Designing a nanobody against a DUF4440 domain

A surface that mixes small nonpolar side chains, exposed backbone and charges of both signs poses a chemical problem: a binder must cover the greasy parts while giving partners to the polar groups it buries. Here that surface belongs to a DUF4440 domain-containing protein from Actinomycetes, and the binder is a nanobody, numbered sequentially along its chain. The structures and binding effects described may be plausible, but all are computed rather than measured.

Target sequence: MSEPEARAEVERQHRVLEGWLSGSLPRTAFGEFADAHEPEFTLVGADGVVLGREELLAAVERGYGAAPDLRIAVSEVRLVAEAGPVLVVTFLERHEGAGGRARRATAVLVRAPGGGLRWRHLQETWVAGQRWNTA

Starting nanobody, the first lead: QVQLQESGGGLVQAGGSLRLSCAASGSGFRLLAGGWYRQAPGKQREFVAISIIELFSPAGSVKGRFTISRDNAKNTVYLQMNSLEPEDTAVYYCNVYHRDKDYWGQGTQVTVSA

Folding the sequences together gives this model.
């Protein structure tokens, strides 16, 4: 029941990110990406870089239109745990047009009081061979 | 305050390869957004490639020939240039974005002879 909702949010967030980085969304749409993140949001990137919400948003905002050919495909979305308002989901994220890289991700989503799911934490791992075997 | 040091330029024959490096340093600095631009004589500076967090995007004109990468432990961004053409001759500039400011390197000359 909650898995389709989690899938929809994972897909929505990556569609917005794709549109932002490719430049297909207007600059006024940044809030669609930014406002989905909890104040305490943290990201552990596939290379082990740890950043908070403000660092993530500053870097993503700077990247508007930087990858015109970028396509982001999300698949294999699975709800692996749910406790009260907290959902833990995993998924596969594949980037095309930007080096063709893929990563496996685990996200902690939280239900907002007004509805919808917000991002509390994201951790990514390169799919085997993506970083070290193809460079 | 961020300081940038480019290296790896030089003279190469058409069809050859070069790897540019841009090492960034500064107190409390982490390289999250960096890239490469180039300027040929008499032309405007043009975008070549950018790295935003873990996104790596070459410009369309060099797609398939140039690859941008990053070593976070060294705060260094790289540009691997393959299948070089005389039209790639330019001064290549490193750019790093940090705390609402863009920082620029002094440039490194790349010359591709026929």
């Amino acid at each position: 029941m909650s898995e389709p909702e989690a899938r929809a949010e994972v897909e929505r967030q990556h569609r917005v990110l794709e549109g932002w980085l490719s430049g297909s969304l207007p600059r006024t749409a940044f809030g669609e990406f930014a406002d989905a993140h909890e104040p305490e949001f943290t990201l552990v990137g596939a290379d082990g870089v740890v950043l908070g919400r403000e660092e993530l948003l500053a870097a993503v905002e700077r990247g508007y239109g930087a990858a015109p050919d970028l396509r982001i495909a999300v698949s294999e979305v699975r709800l692996v745990a749910e406790a009260g308002p907290v959902l833990v989901v995993t998924f596969l994220e594949r980037h095309e047009g930007a080096g063709g890289r893929a990563r496996r991700a685990t996200a902690v989503l939280v239900r907002a009081p007004g509805g919808g799911l917000r991002w509390r934490h994201l951790q990514e791992t390169w799919v085997a061979g993506q970083r070290w075997n193809t460079a | 305050q961020v300081q940038l040091q480019e290296s790896g330029g030089g003279l190469v024959q058409a069809g050859g390869s070069l790897r540019l490096s841009c090492a960034a340093s500064g107190s409390g600095f982490r390289l999250l957004a960096g890239g490469w631009y180039r300027q040929a004589p008499g032309k405007q500076r043009e975008f070549v490639a950018i790295s935003i967090i873990e996104l790596f995007s070459p410009a369309g004109s060099v797609k398939g020939r140039f690859t941008i990468s990053r070593d976070n432990a060294k705060n260094t961004v790289y540009l691997q240039m393959n299948s070089l053409e005389p039209e790639d001759t330019a001064v290549y500039y490193c750019n790093v974005y940090h705390r609402d400011k863009d920082y620029w390197g002094q440039g490194t000359q790349v010359t591709v002879s026929a």

What does I52V/I53V do to the nanobody's CDR2 loop? The pair is predicted to weaken binding and is dropped. Ile52 lies against the target's Ala59 and Gly63, and Ile53 against Leu56 and Ala59. Each valine is one carbon shorter and may not reach this helix as well, but the design has no reliable pose, and neither substitution can be blamed individually.

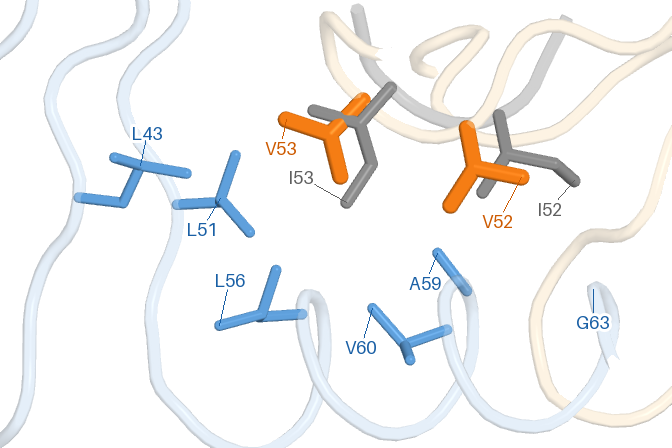
I52V/I53V near the target's Leu56, Ala59 and Gly63, with old side chains in gray, new ones in orange and target residues in blue. The close-ups each come from a single predicted structure, whose polar contacts are dashed; the text counts only contacts that most of the models share.

How does I52A fare alone? It ranks lower than the current lead, with an uncertain binding position. The target's Ala59 and Gly63 offer little side-chain bulk, so the binder probably has to supply the volume that fills this space.

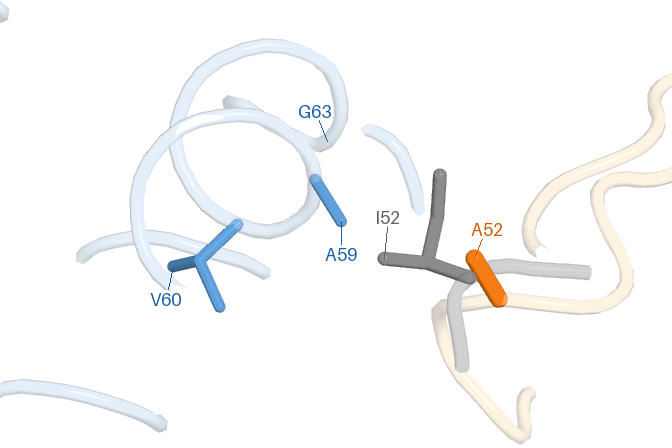
I52A, laid onto the earlier pose, beside the target's Ala59, Val60 and Gly63.

What follows from D102N in CDR3? The substitution is predicted to destabilize the complex. Asp102 forms a salt bridge with the target's Arg62, and asparagine has a similar shape without the charge. No dependable pose emerges, but losing that attraction is the likely cost.

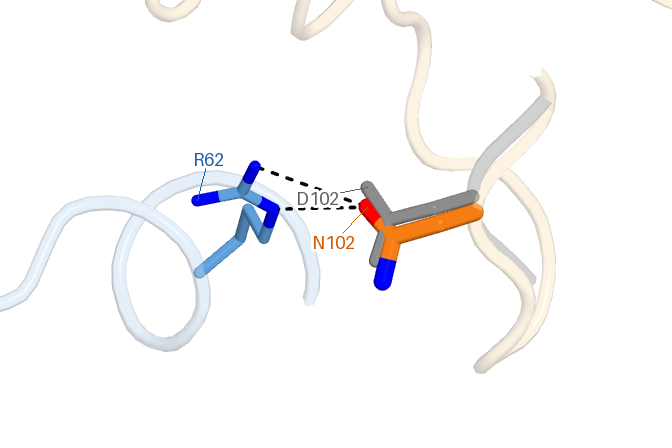
D102N beside the target's Arg62.

What is the effect of E54Y in CDR2? This design ranks lower. Glu54 rests against the target's Gly45, Ala46 and Trp126 and hydrogen-bonds to the backbone of Ala46 and Asp47, despite the like charges of Asp47 and Glu124 nearby. Tyrosine removes that repulsion but probably cannot reproduce the hydrogen bonds, though its placement is unresolved.

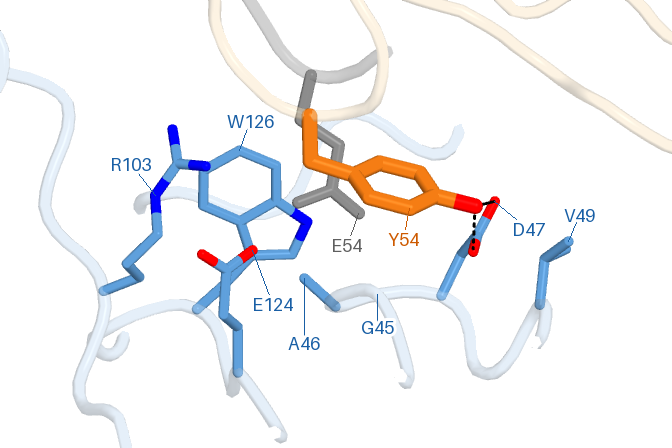
E54Y among the target's Gly45, Ala46, Asp47, Glu124 and Trp126.

How does R30Y/I52H compare? It is predicted to weaken binding greatly and yields no trustworthy pose. Arg30, in CDR1, makes a salt bridge with the target's Glu55 and a hydrogen bond to the Val50 backbone. Tyrosine gives up the charge, while histidine brings a polar ring to the nonpolar contact at Ala59. Either or both could be responsible.

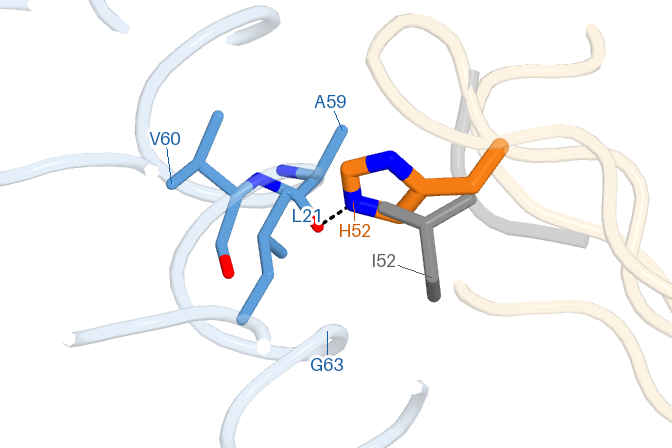
I52H near the target's Ala59, Val60 and Gly63.

What happens with D102R? The design ranks far lower. Its pose is unclear, but replacing the acidic partner of the target's Arg62 with another arginine presumably turns attraction into repulsion.

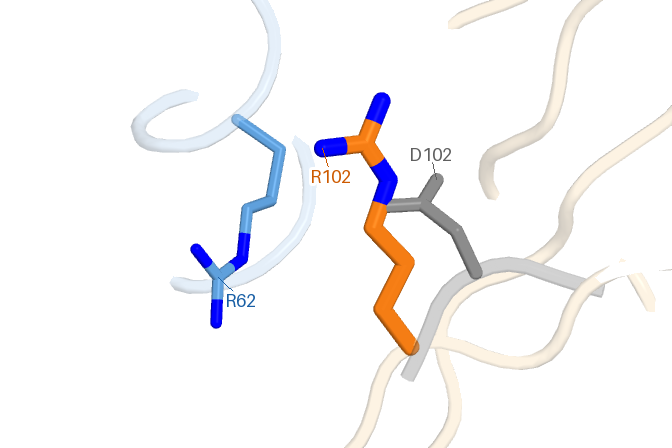
D102R beside the target's Arg62.

What does Y97W do in CDR3? The design ranks about level with the current lead and is not kept. Tryptophan lies against the target's Arg62 as tyrosine does, suggesting that either ring serves. Elsewhere, the binder's Leu55, Phe56 and Pro58 gain contacts with the target's His95, Trp126 and Ala98, respectively. These may be offset by the loss of Ser57's hydrogen bond to the target's Ala66 and Lys63's salt bridge to its Asp69.

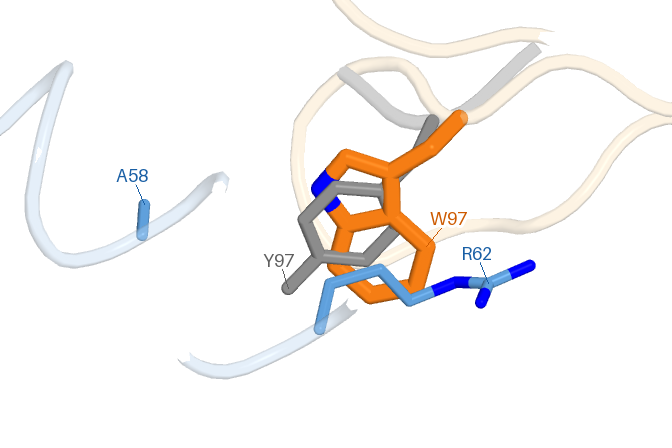
Y97W near the target's Ala58 and Arg62.

What comes of N95S/D102N, both in CDR3? Together they are predicted to destabilize the complex, and the binder's placement becomes uncertain. Asn95 hydrogen-bonds to the target's Arg62, so this design shortens one of that arginine's partners and neutralizes another. D102N already ranks lower alone, leaving the effect of serine unclear.

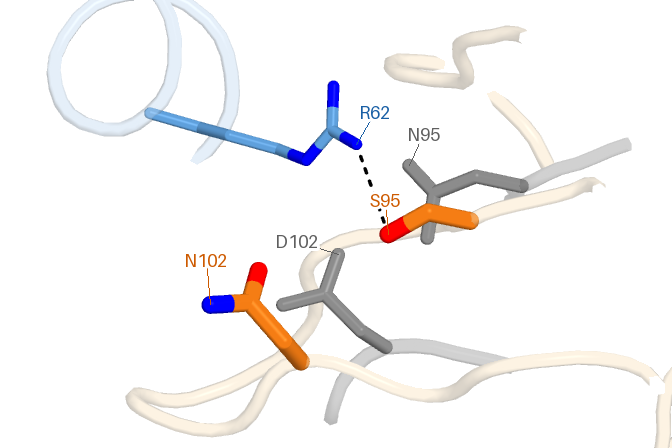
N95S/D102N around the target's Arg62.

Where does A33V/F56L stand? It is predicted to strengthen binding greatly and becomes the current lead. In CDR1, Ala33 has no consistent target contact, whereas the larger Val33 reaches the target's Ala59. In CDR2, Phe56 only grazes the target's Ala98 and Gly99, and Leu56 similarly brushes Ala98 and Arg101. Extra nonpolar packing on the helix is a plausible explanation, but neither substitution is tested separately.

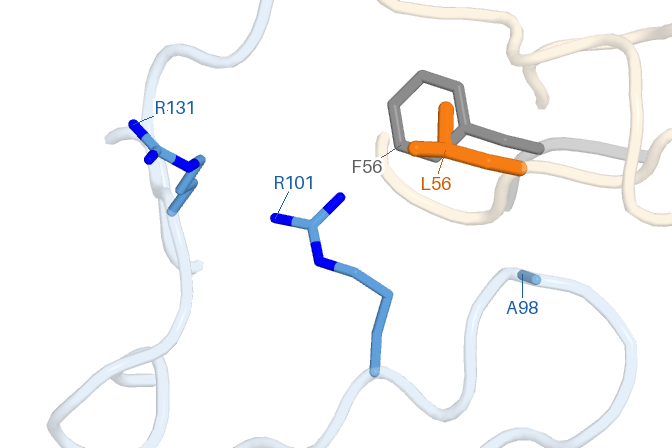
F56L near the target's Ala98, Arg101 and Arg131.

What does R30K/E54G do to this lead? The design ranks far lower, and its pose shifts. Lys30 preserves arginine's bonds to the target's Val50 and Glu55 and adds contact with Val49. Gly54 loses glutamate's packing and its hydrogen bonds to the target's Ala46 and Asp47, along with the main-chain bond that Glu54 makes to Arg103 in the current lead. New hydrogen bonds from the binder's Leu55 to Arg103 and Asn72 to Asp47 do not appear to compensate. Glycine is the likelier cause, though the pairing prevents a firm conclusion.

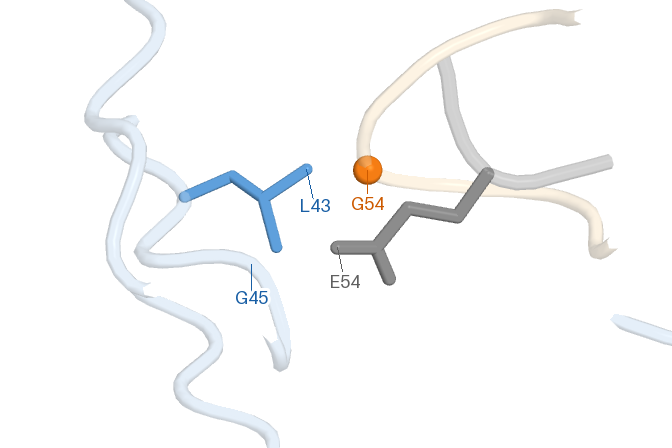
E54G near the target's Leu43 and Gly45, with the old binder laid onto the new pose.

How does the complex respond to D102I? The substitution is predicted to destabilize it severely. Isoleucine still touches the target's Arg62, but the salt bridge is gone, as is the hydrogen bond from the binder's Asn95. All three replacements tried for Asp102 remove its negative charge, which suggests that contact alone is insufficient here.

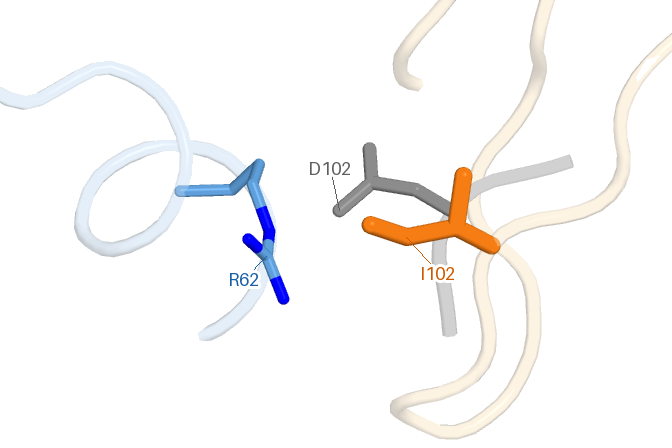
D102I beside the target's Arg62.

What about P58R in CDR2? It ranks higher and is carried forward in the current lead. Pro58 only skims the target's Ala98, and Arg58 makes no lasting target contact, so the contacts do not explain the gain. A change in loop flexibility or overall charge is possible.

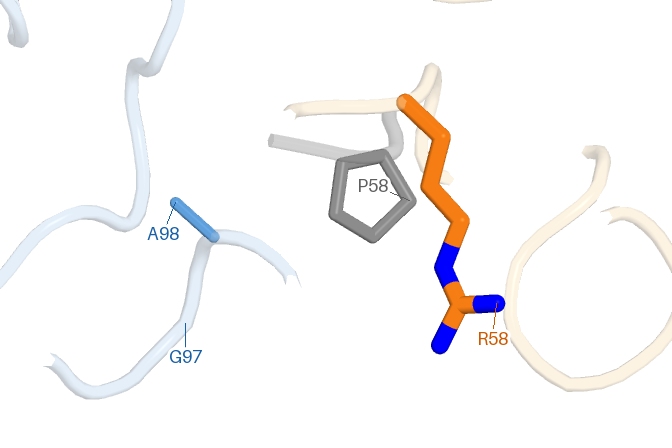
P58R near the target's Gly97 and Ala98.

What results from L55V in the same loop? Predicted binding is essentially unchanged, and the current lead keeps leucine. Valine retains the contact with the target's Leu70 and adds Leu21, while the binder's Ile52 loses touch with Ala59. This nonpolar patch seems to accept either side chain.

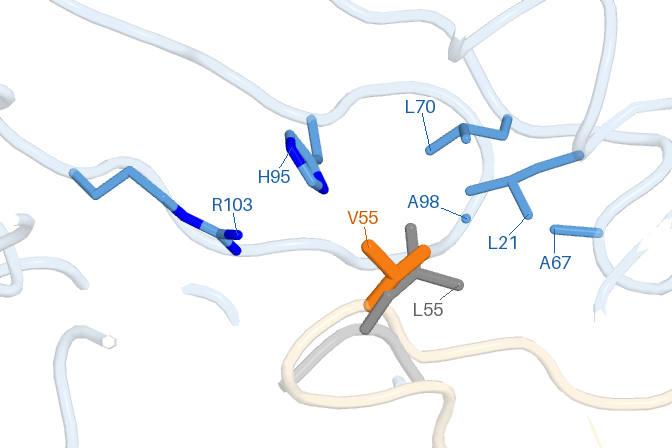
L55V among the target's Leu21, Ala67, Leu70 and His95.

How does E54M perform? It is predicted to weaken binding. Methionine still lies against the target's Asp47 and Trp126, and the binder's Asn72 gains a hydrogen bond to Asp47, but the bonds from position 54 to Ala46, Asp47 and Arg103 disappear. In line with the tyrosine and glycine designs, glutamate's hydrogen bonds seem to outweigh the repulsion from nearby acids.

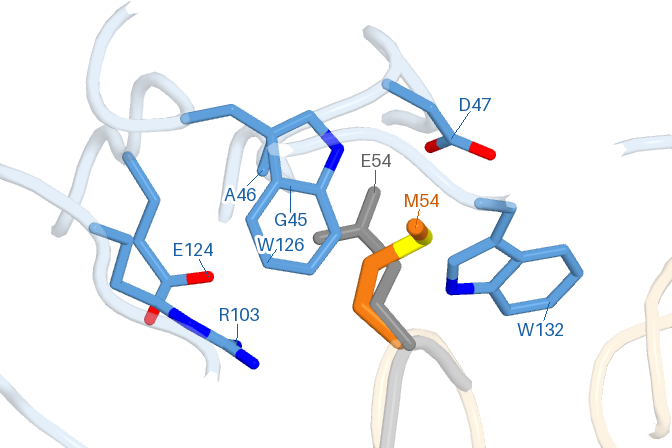
E54M among the target's Ala46, Asp47, Arg103, Glu124 and Trp126.

What is the consequence of Y97A? The design ranks far lower and is set aside. Alanine still contacts the target's Arg62, but a methyl group offers much less surface than a ring. Since tryptophan is tolerated, a broad aromatic face against the arginine probably matters.

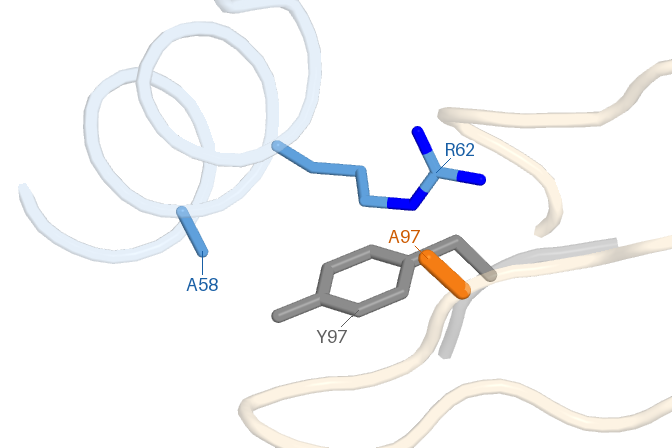
Y97A near the target's Ala58 and Arg62.

The best design overall carries A33V/F56L/P58R. It ranks far higher than the starting nanobody, and its interface is predicted with confidence.

Final sequence: QVQLQESGGGLVQAGGSLRLSCAASGSGFRLLVGGWYRQAPGKQREFVAISIIELLSRAGSVKGRFTISRDNAKNTVYLQMNSLEPEDTAVYYCNVYHRDKDYWGQGTQVTVSA

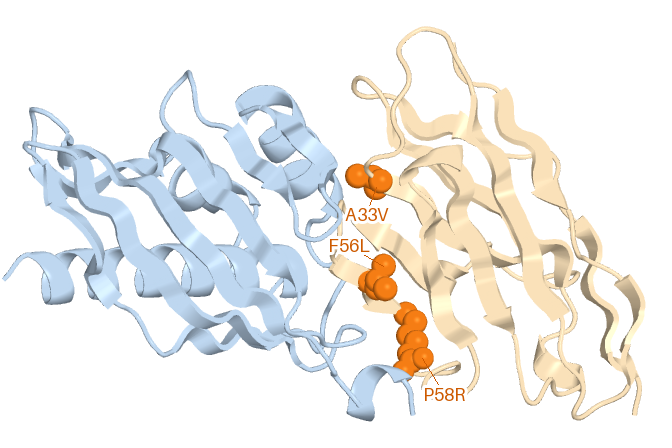
The final complex, with the target in pale blue, the binder in pale orange and side chains that differ from the start as orange spheres.

The predictions favor a binder that surrounds the target's Arg62 with an acid at position 102 and an aromatic ring at 97, supported by a hydrogen bond from Asn95. They favor glutamate at 54, bonded to the backbone of the target's Ala46 and Asp47. The target's helix around Ala59 suits branched nonpolar side chains, as supplied by Ile52, Ile53 and Val33, while its Leu70 accepts leucine or valine at 55. Arginine or lysine at 30 pairs with the target's Glu55, although that charge is never tested alone. Leu56 and Arg58 belong to the favored design without a clear interface role. The changes to avoid are neutralizing or reversing Asp102, removing the ring at 97, shrinking Ile52 and giving up the hydrogen bonds of Glu54.